Researcher: The binder covers a patch of short helix, strands and loops on a septal ring lytic transglycosylase RlpA family protein from a Methylobacteriaceae bacterium.

The target sequence is: MRFWTVAMSVGSLLFSAQACYAYKIHYSAANYGFATFYDPPAYGLTAAHRTLPFGTHLRVTNFANGRSVIVRIADRGPEAWTGRVLDLSRSAARVLGMERAGVAKVKYIVEP

The starting minibinder, with 63 residues, is: QSQFEDNFEGFKKKYGKDARKKMRKQFEEMLEWAKDNEEAREFFEKMREYLEKKFEEDEKKNQ

Modeller: All structures and binding changes here are predicted, not measured. The binder's three helices surround the target's helical Trp81 and reach across to Phe34, on a strand. Each variant is compared with the working design, the best so far.

Researcher: Does p.Tyr50Phe leave predicted binding intact?

Modeller: No, it impairs it severely. The binder's Tyr50, in helix 3, only grazes target Ser16 and Cys20, yet without its hydroxyl the binder cannot be placed reliably. Such faint contacts don't explain the drop.

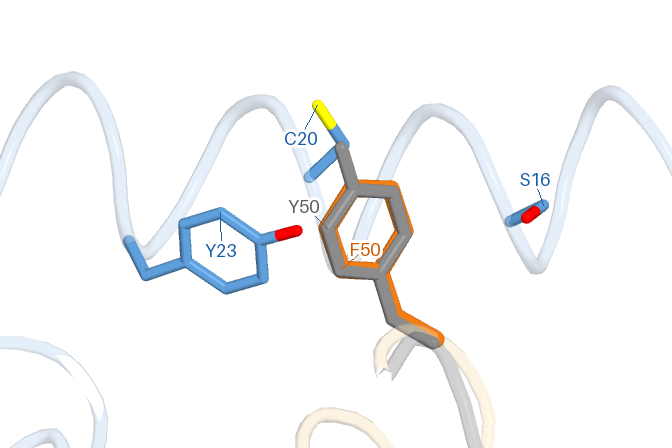
The p.Tyr50Phe change, overlaid on the earlier pose near target Ser16, Cys20 and Tyr23, with the old side chain gray, the new orange and target residues blue. These views use one predicted model apiece and draw its polar contacts as dashes; some don't hold up in repeat predictions, and the text doesn't count them.

Researcher: Tighter or looser after p.Tyr50Arg?

Modeller: Tighter, as modelled, so it enters the working design. The arginine makes no lasting target contact, though binder Asn7 now rests against target Glu79. This peripheral position may simply prefer a polar group.

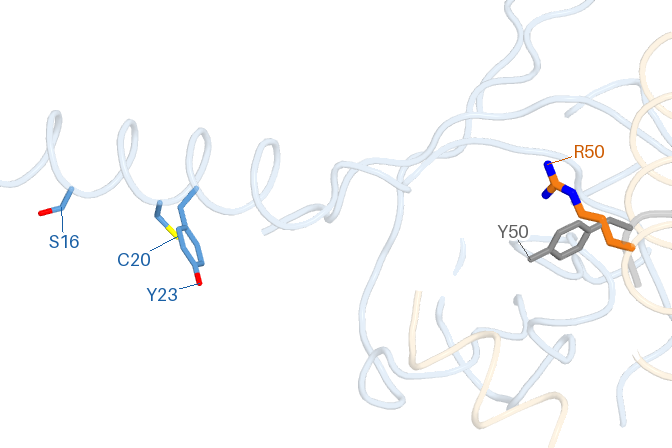
The p.Tyr50Arg change, with target Ser16, Cys20 and Tyr23.

Researcher: Is p.Met30Gln bad news?

Modeller: No, predicted binding rises, and the change is kept. In helix 2, methionine lay against target Thr82 and Arg84. Glutamine still touches Arg84, and its amide hydrogen-bonds to that residue and the Thr82 backbone, probably suiting this polar spot. Binder Phe27 also reaches Thr82.

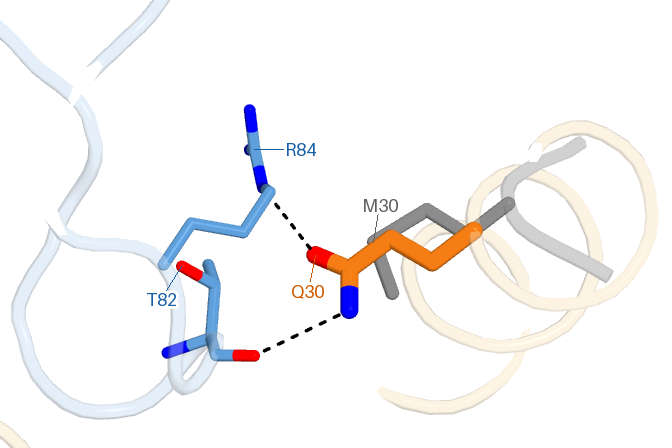
The p.Met30Gln change, with target Thr82 and Arg84.

Researcher: Does p.Gln30Tyr + p.Asn37Met retain, exceed or fall short of the working design's binding?

Modeller: It falls far short in the prediction, with no dependable complex. It replaces both Gln30 and the loop residue Asn37, which hydrogen-bonded to the target's Val103 backbone. Either substitution could be responsible.

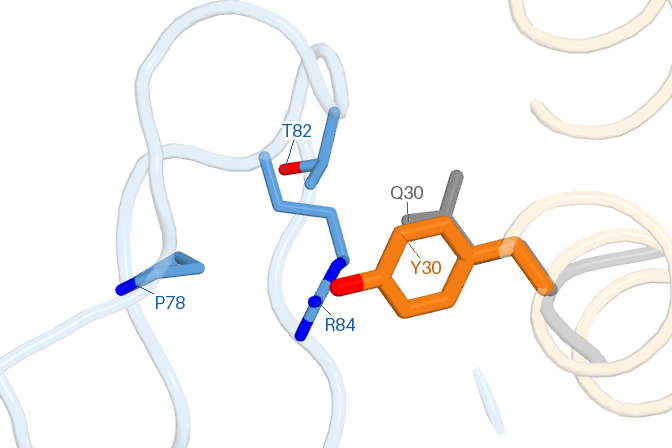
The p.Gln30Tyr change, overlaid on the earlier pose near target Pro78, Thr82 and Arg84.

Researcher: Does p.Asn7Lys cost us anything?

Modeller: Yes, much of the expected binding. In helix 1, Asn7 hydrogen-bonded to target Glu79 and the backbone of Ala80 and Trp81. Lysine touches Ala80 but loses those bonds and brings its positive charge against the target's Arg50, where repulsion is likely. Binder Phe4 and Phe8 also leave Trp81.

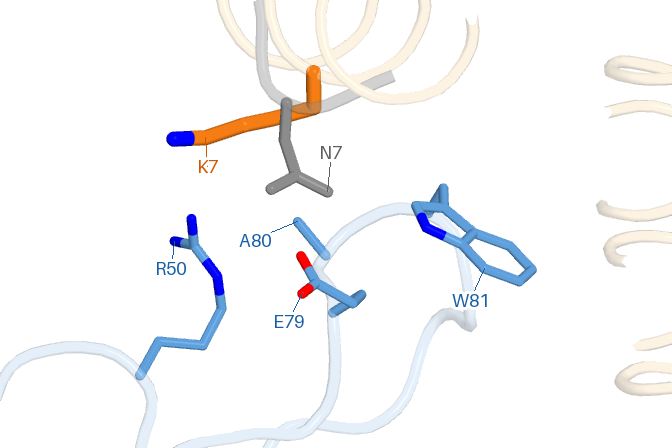
The p.Asn7Lys change, with target Arg50, Glu79, Ala80 and Trp81.

Researcher: Does binding survive p.Phe4Tyr + p.Phe27Ser?

Modeller: No, it is predicted to weaken greatly, and the binder sits differently. Phe4 in helix 1 and Phe27 in helix 2 both flanked target Trp81, and neither replacement holds on to the target. Making that greasy pocket more polar may undo it, but the changes can't be separated.

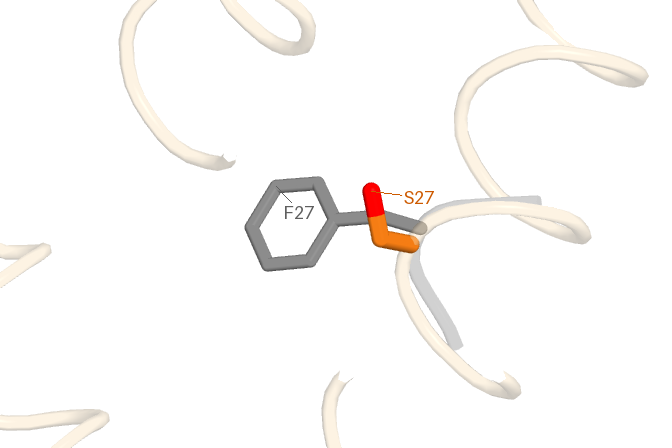
The p.Phe27Ser change, with the old binder overlaid on the new pose and no target residue near enough to draw.

Researcher: Tighter or looser with p.Asn7Tyr?

Modeller: Much looser, by prediction. Tyrosine touches target Ala80 but makes none of asparagine's hydrogen bonds. Binder Lys14 and Tyr15 engage Glu79, while Phe4, Phe8 and Leu51 lose Trp81. Like lysine, a large side chain here seems to disturb the pocket.

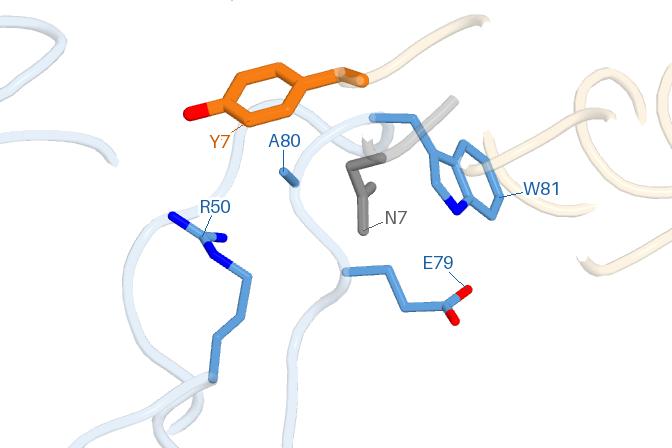
The p.Asn7Tyr change, with target Arg50, Glu79, Ala80 and Trp81.

Researcher: Is p.Phe11Asn + p.Phe27Gln bad news?

Modeller: Yes, predicted binding suffers badly, and no convincing arrangement emerges. These rings, from helices 1 and 2, both lay against target Trp81. Amides probably make a poor hydrophobic lining, though neither change is isolated.

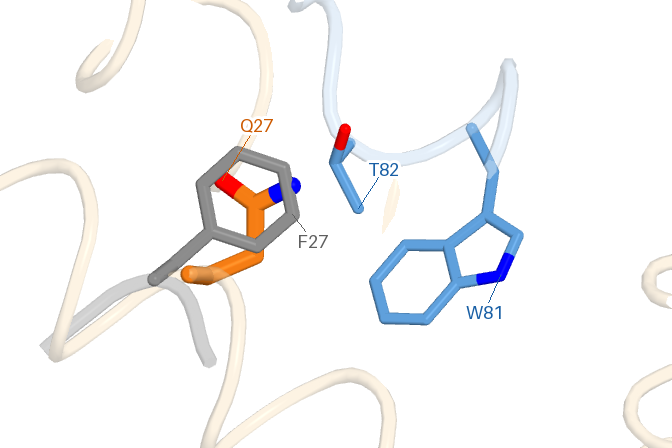
The p.Phe27Gln change, overlaid on the earlier pose near target Trp81 and Thr82.

Researcher: How does p.Asn7Ser + p.Met47Ile compare with the working design?

Modeller: It exceeds it in predicted binding, and both changes carry forward. Little Ser7 keeps the contact with target Ala80 and the Trp81 backbone bond, giving up the bonds to Glu79 and Ala80. In helix 3, Ile47 brushes Trp81 and Gly83 as methionine did, plus Thr82. Binder Asn37 loses its Val103 bond. With hydrogen bonds lost, the contacts don't explain the gain, and neither change can take sole credit.

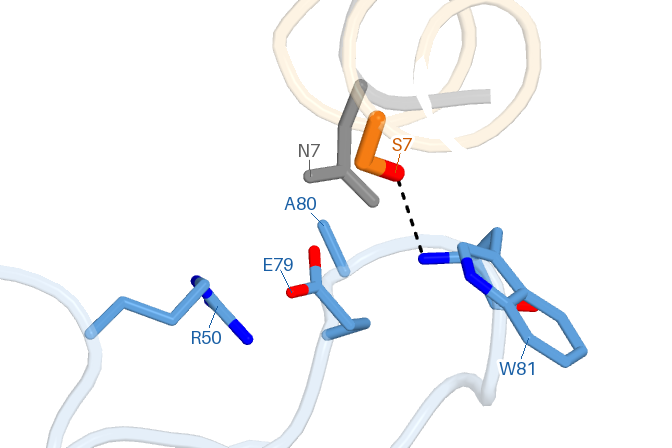
The p.Asn7Ser change, with target Arg50, Glu79, Ala80 and Trp81.

Researcher: Is there a cost to p.Lys14Gln + p.Gln30Met?

Modeller: Yes, a large predicted one. Methionine lies against target Thr82 and Arg84 without glutamine's hydrogen bonds, which may contribute. Position 14, in helix 1, has no consistent target contact before or after, but an indirect effect remains possible.

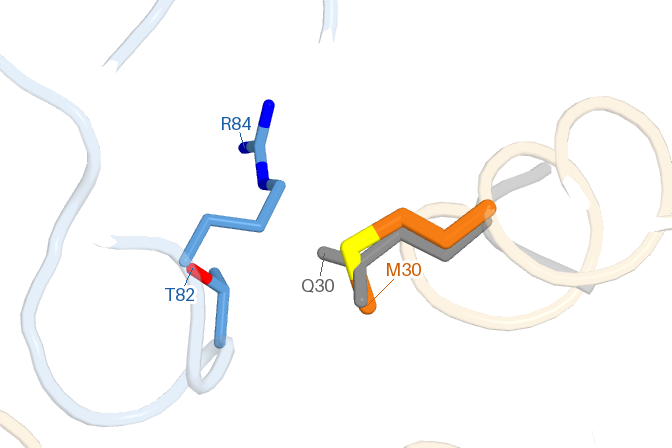
The p.Gln30Met change, with target Thr82 and Arg84.

Researcher: Does p.Ala40Glu leave binding intact?

Modeller: No, modelled binding drops sharply. Both side chains touch target Phe34 from helix 3, but a larger, charged one probably fits poorly against that ring. Binder Trp33 trades target Arg84 for Gly102, and binder Phe44 reaches Phe34, while Gln26 loses target Thr82 and Ala34 loses target Val103.

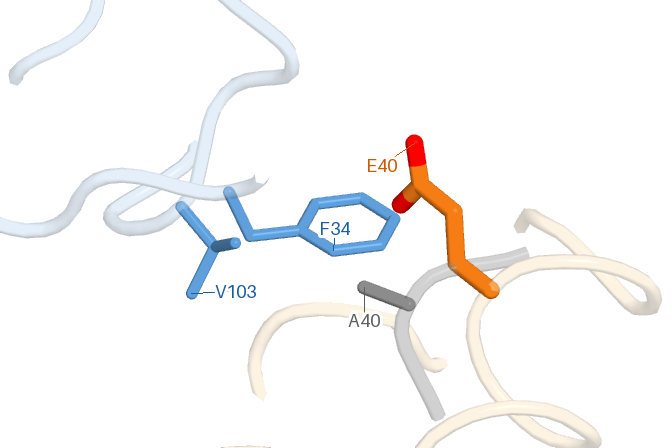
The p.Ala40Glu change, with target Phe34 and Val103.

Researcher: Tighter or looser after p.Phe4Ala?

Modeller: Looser, in the prediction. Alanine no longer reaches target Trp81, and binder Phe8 and Leu51 lose it too, while Ser7 leaves Ala80. Binder Lys14 and Tyr15 again engage target Glu79, apparently without making up for the missing ring.

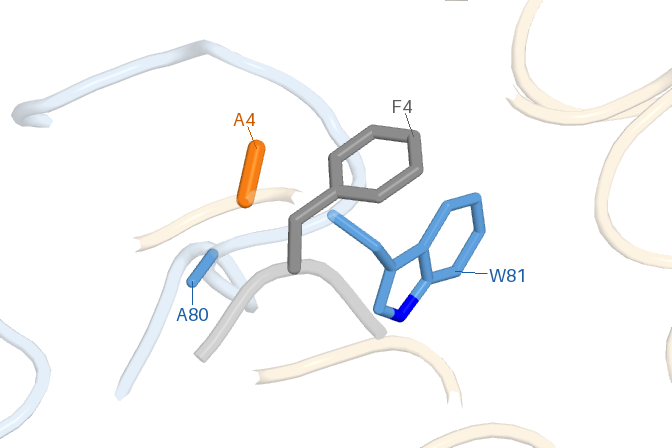
The p.Phe4Ala change, with target Ala80 and Trp81.

Researcher: Is p.Gln30Trp bad news?

Modeller: Yes, expected binding suffers heavily. Tryptophan touches target Thr82 and Arg84 without glutamine's hydrogen bonds. Its bulk may also displace helix 2: binder Gln26 loses Trp81 and Thr82, and Phe27 loses Thr82, although Trp33 picks up target Gly102.

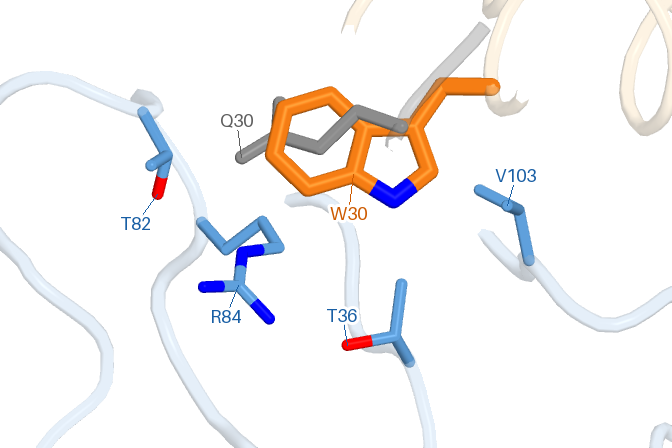
The p.Gln30Trp change, with target Thr36, Thr82, Arg84 and Val103.

Researcher: Does p.Phe27Val + p.Gln30Met retain, exceed or fall short of the working design's binding?

Modeller: It roughly retains it, as computed, and the working design stands. Valine keeps the hydrophobic contact with target Trp81 but not Thr82, and methionine again makes no hydrogen bonds. Binder Ser7 gains bonds to target Glu79 and the Ala80 backbone, perhaps offsetting that and the contacts lost by binder Phe8, Gln26 and Ala34. Gln30's bonds therefore seem dispensable in some settings.

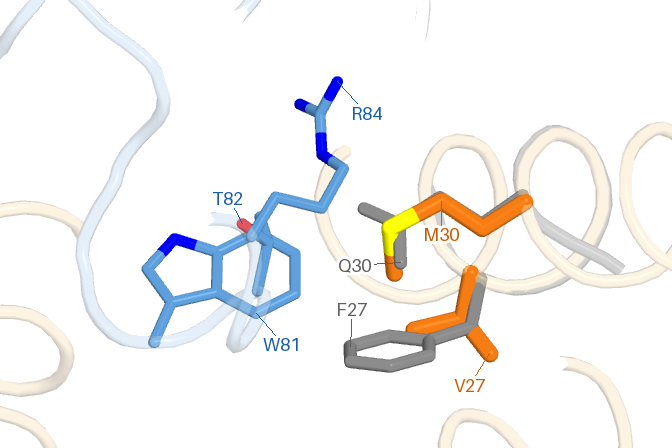
The p.Phe27Val + p.Gln30Met changes, with target Trp81, Thr82 and Arg84.

Researcher: Does p.Trp33Asp + p.Asn37Val cost us anything?

Modeller: Yes, the predicted loss is large, leaving no trustworthy placement. Trp33, in helix 2, spanned target Thr36 and Arg84, while Asn37 by now only skimmed Phe34 and Val103. Losing the broad ring is the likelier cause, but it isn't isolated.

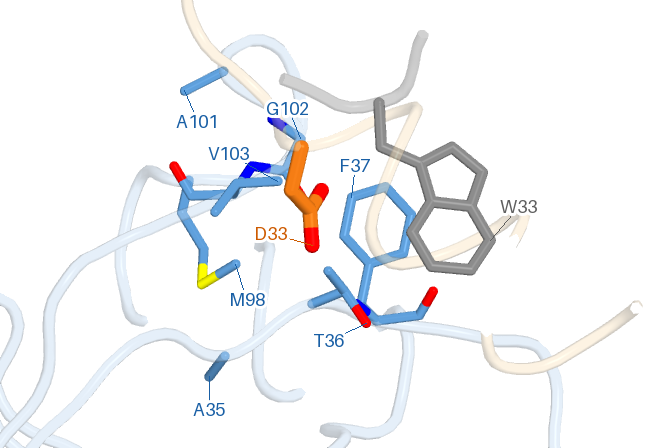
The p.Trp33Asp change, overlaid on the earlier pose near target Thr36, Gly102 and Val103.

Researcher: Does p.Phe44Val leave binding intact?

Modeller: No, predicted binding falls steeply, and the binder's position becomes uncertain. From helix 3, Phe44 rested against target Arg84, and aromatic rings pair well with arginine. Valine may be too short to do that job, or may destabilize the helix.

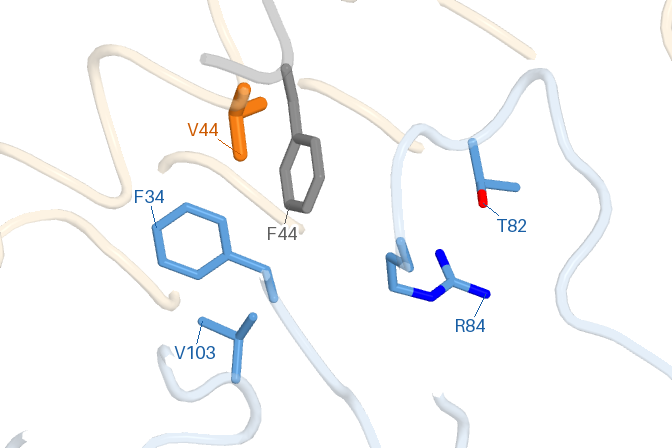
The p.Phe44Val change, overlaid on the earlier pose near target Phe34, Thr82, Arg84 and Val103.

Researcher: Which design comes out best?

Modeller: The one carrying p.Asn7Ser + p.Met30Gln + p.Met47Ile + p.Tyr50Arg. It is predicted to bind far better than the start, with a confidently modelled interface.

Its sequence is: QSQFEDSFEGFKKKYGKDARKKMRKQFEEQLEWAKDNEEAREFFEKIRERLEKKFEEDEKKNQ

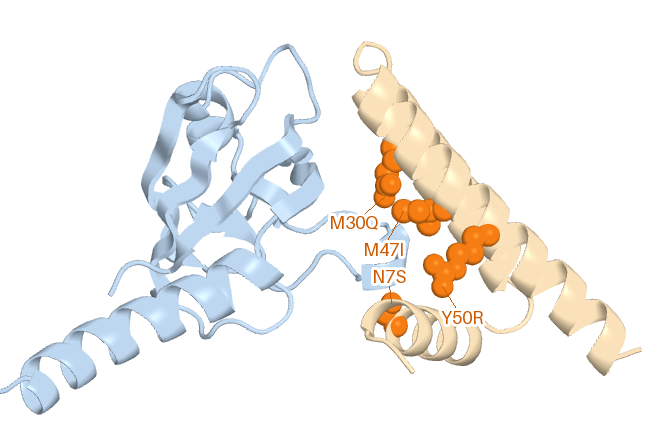
The final complex, with the target pale blue, the binder pale orange and side chains that differ from the start as orange spheres.

Researcher: What does this target want from a binder?

Modeller: The predictions favor a largely hydrophobic pocket for target Trp81, built from binder Phe4, Phe8, Phe11, Met23, Gln26, Phe27 and Leu51. Valine is tolerated at 27, at least alongside Met30. Position 7 suits a small polar residue that bonds to the Trp81 backbone.

Near target Thr82 and Arg84, they favor glutamine at binder position 30, with aromatic Trp33 and Phe44 against the arginine. Target Phe34 is covered by the binder's small Ala40, Phe43 and Glu39, which also forms a salt bridge with target Lys105. At the binder's peripheral position 50, arginine does best of those tried.

They disfavor polar replacements for the pocket's rings, shrinking Phe4 or Phe44, large side chains at 7, bulky rings at 30, glutamate at 40 and phenylalanine at 50.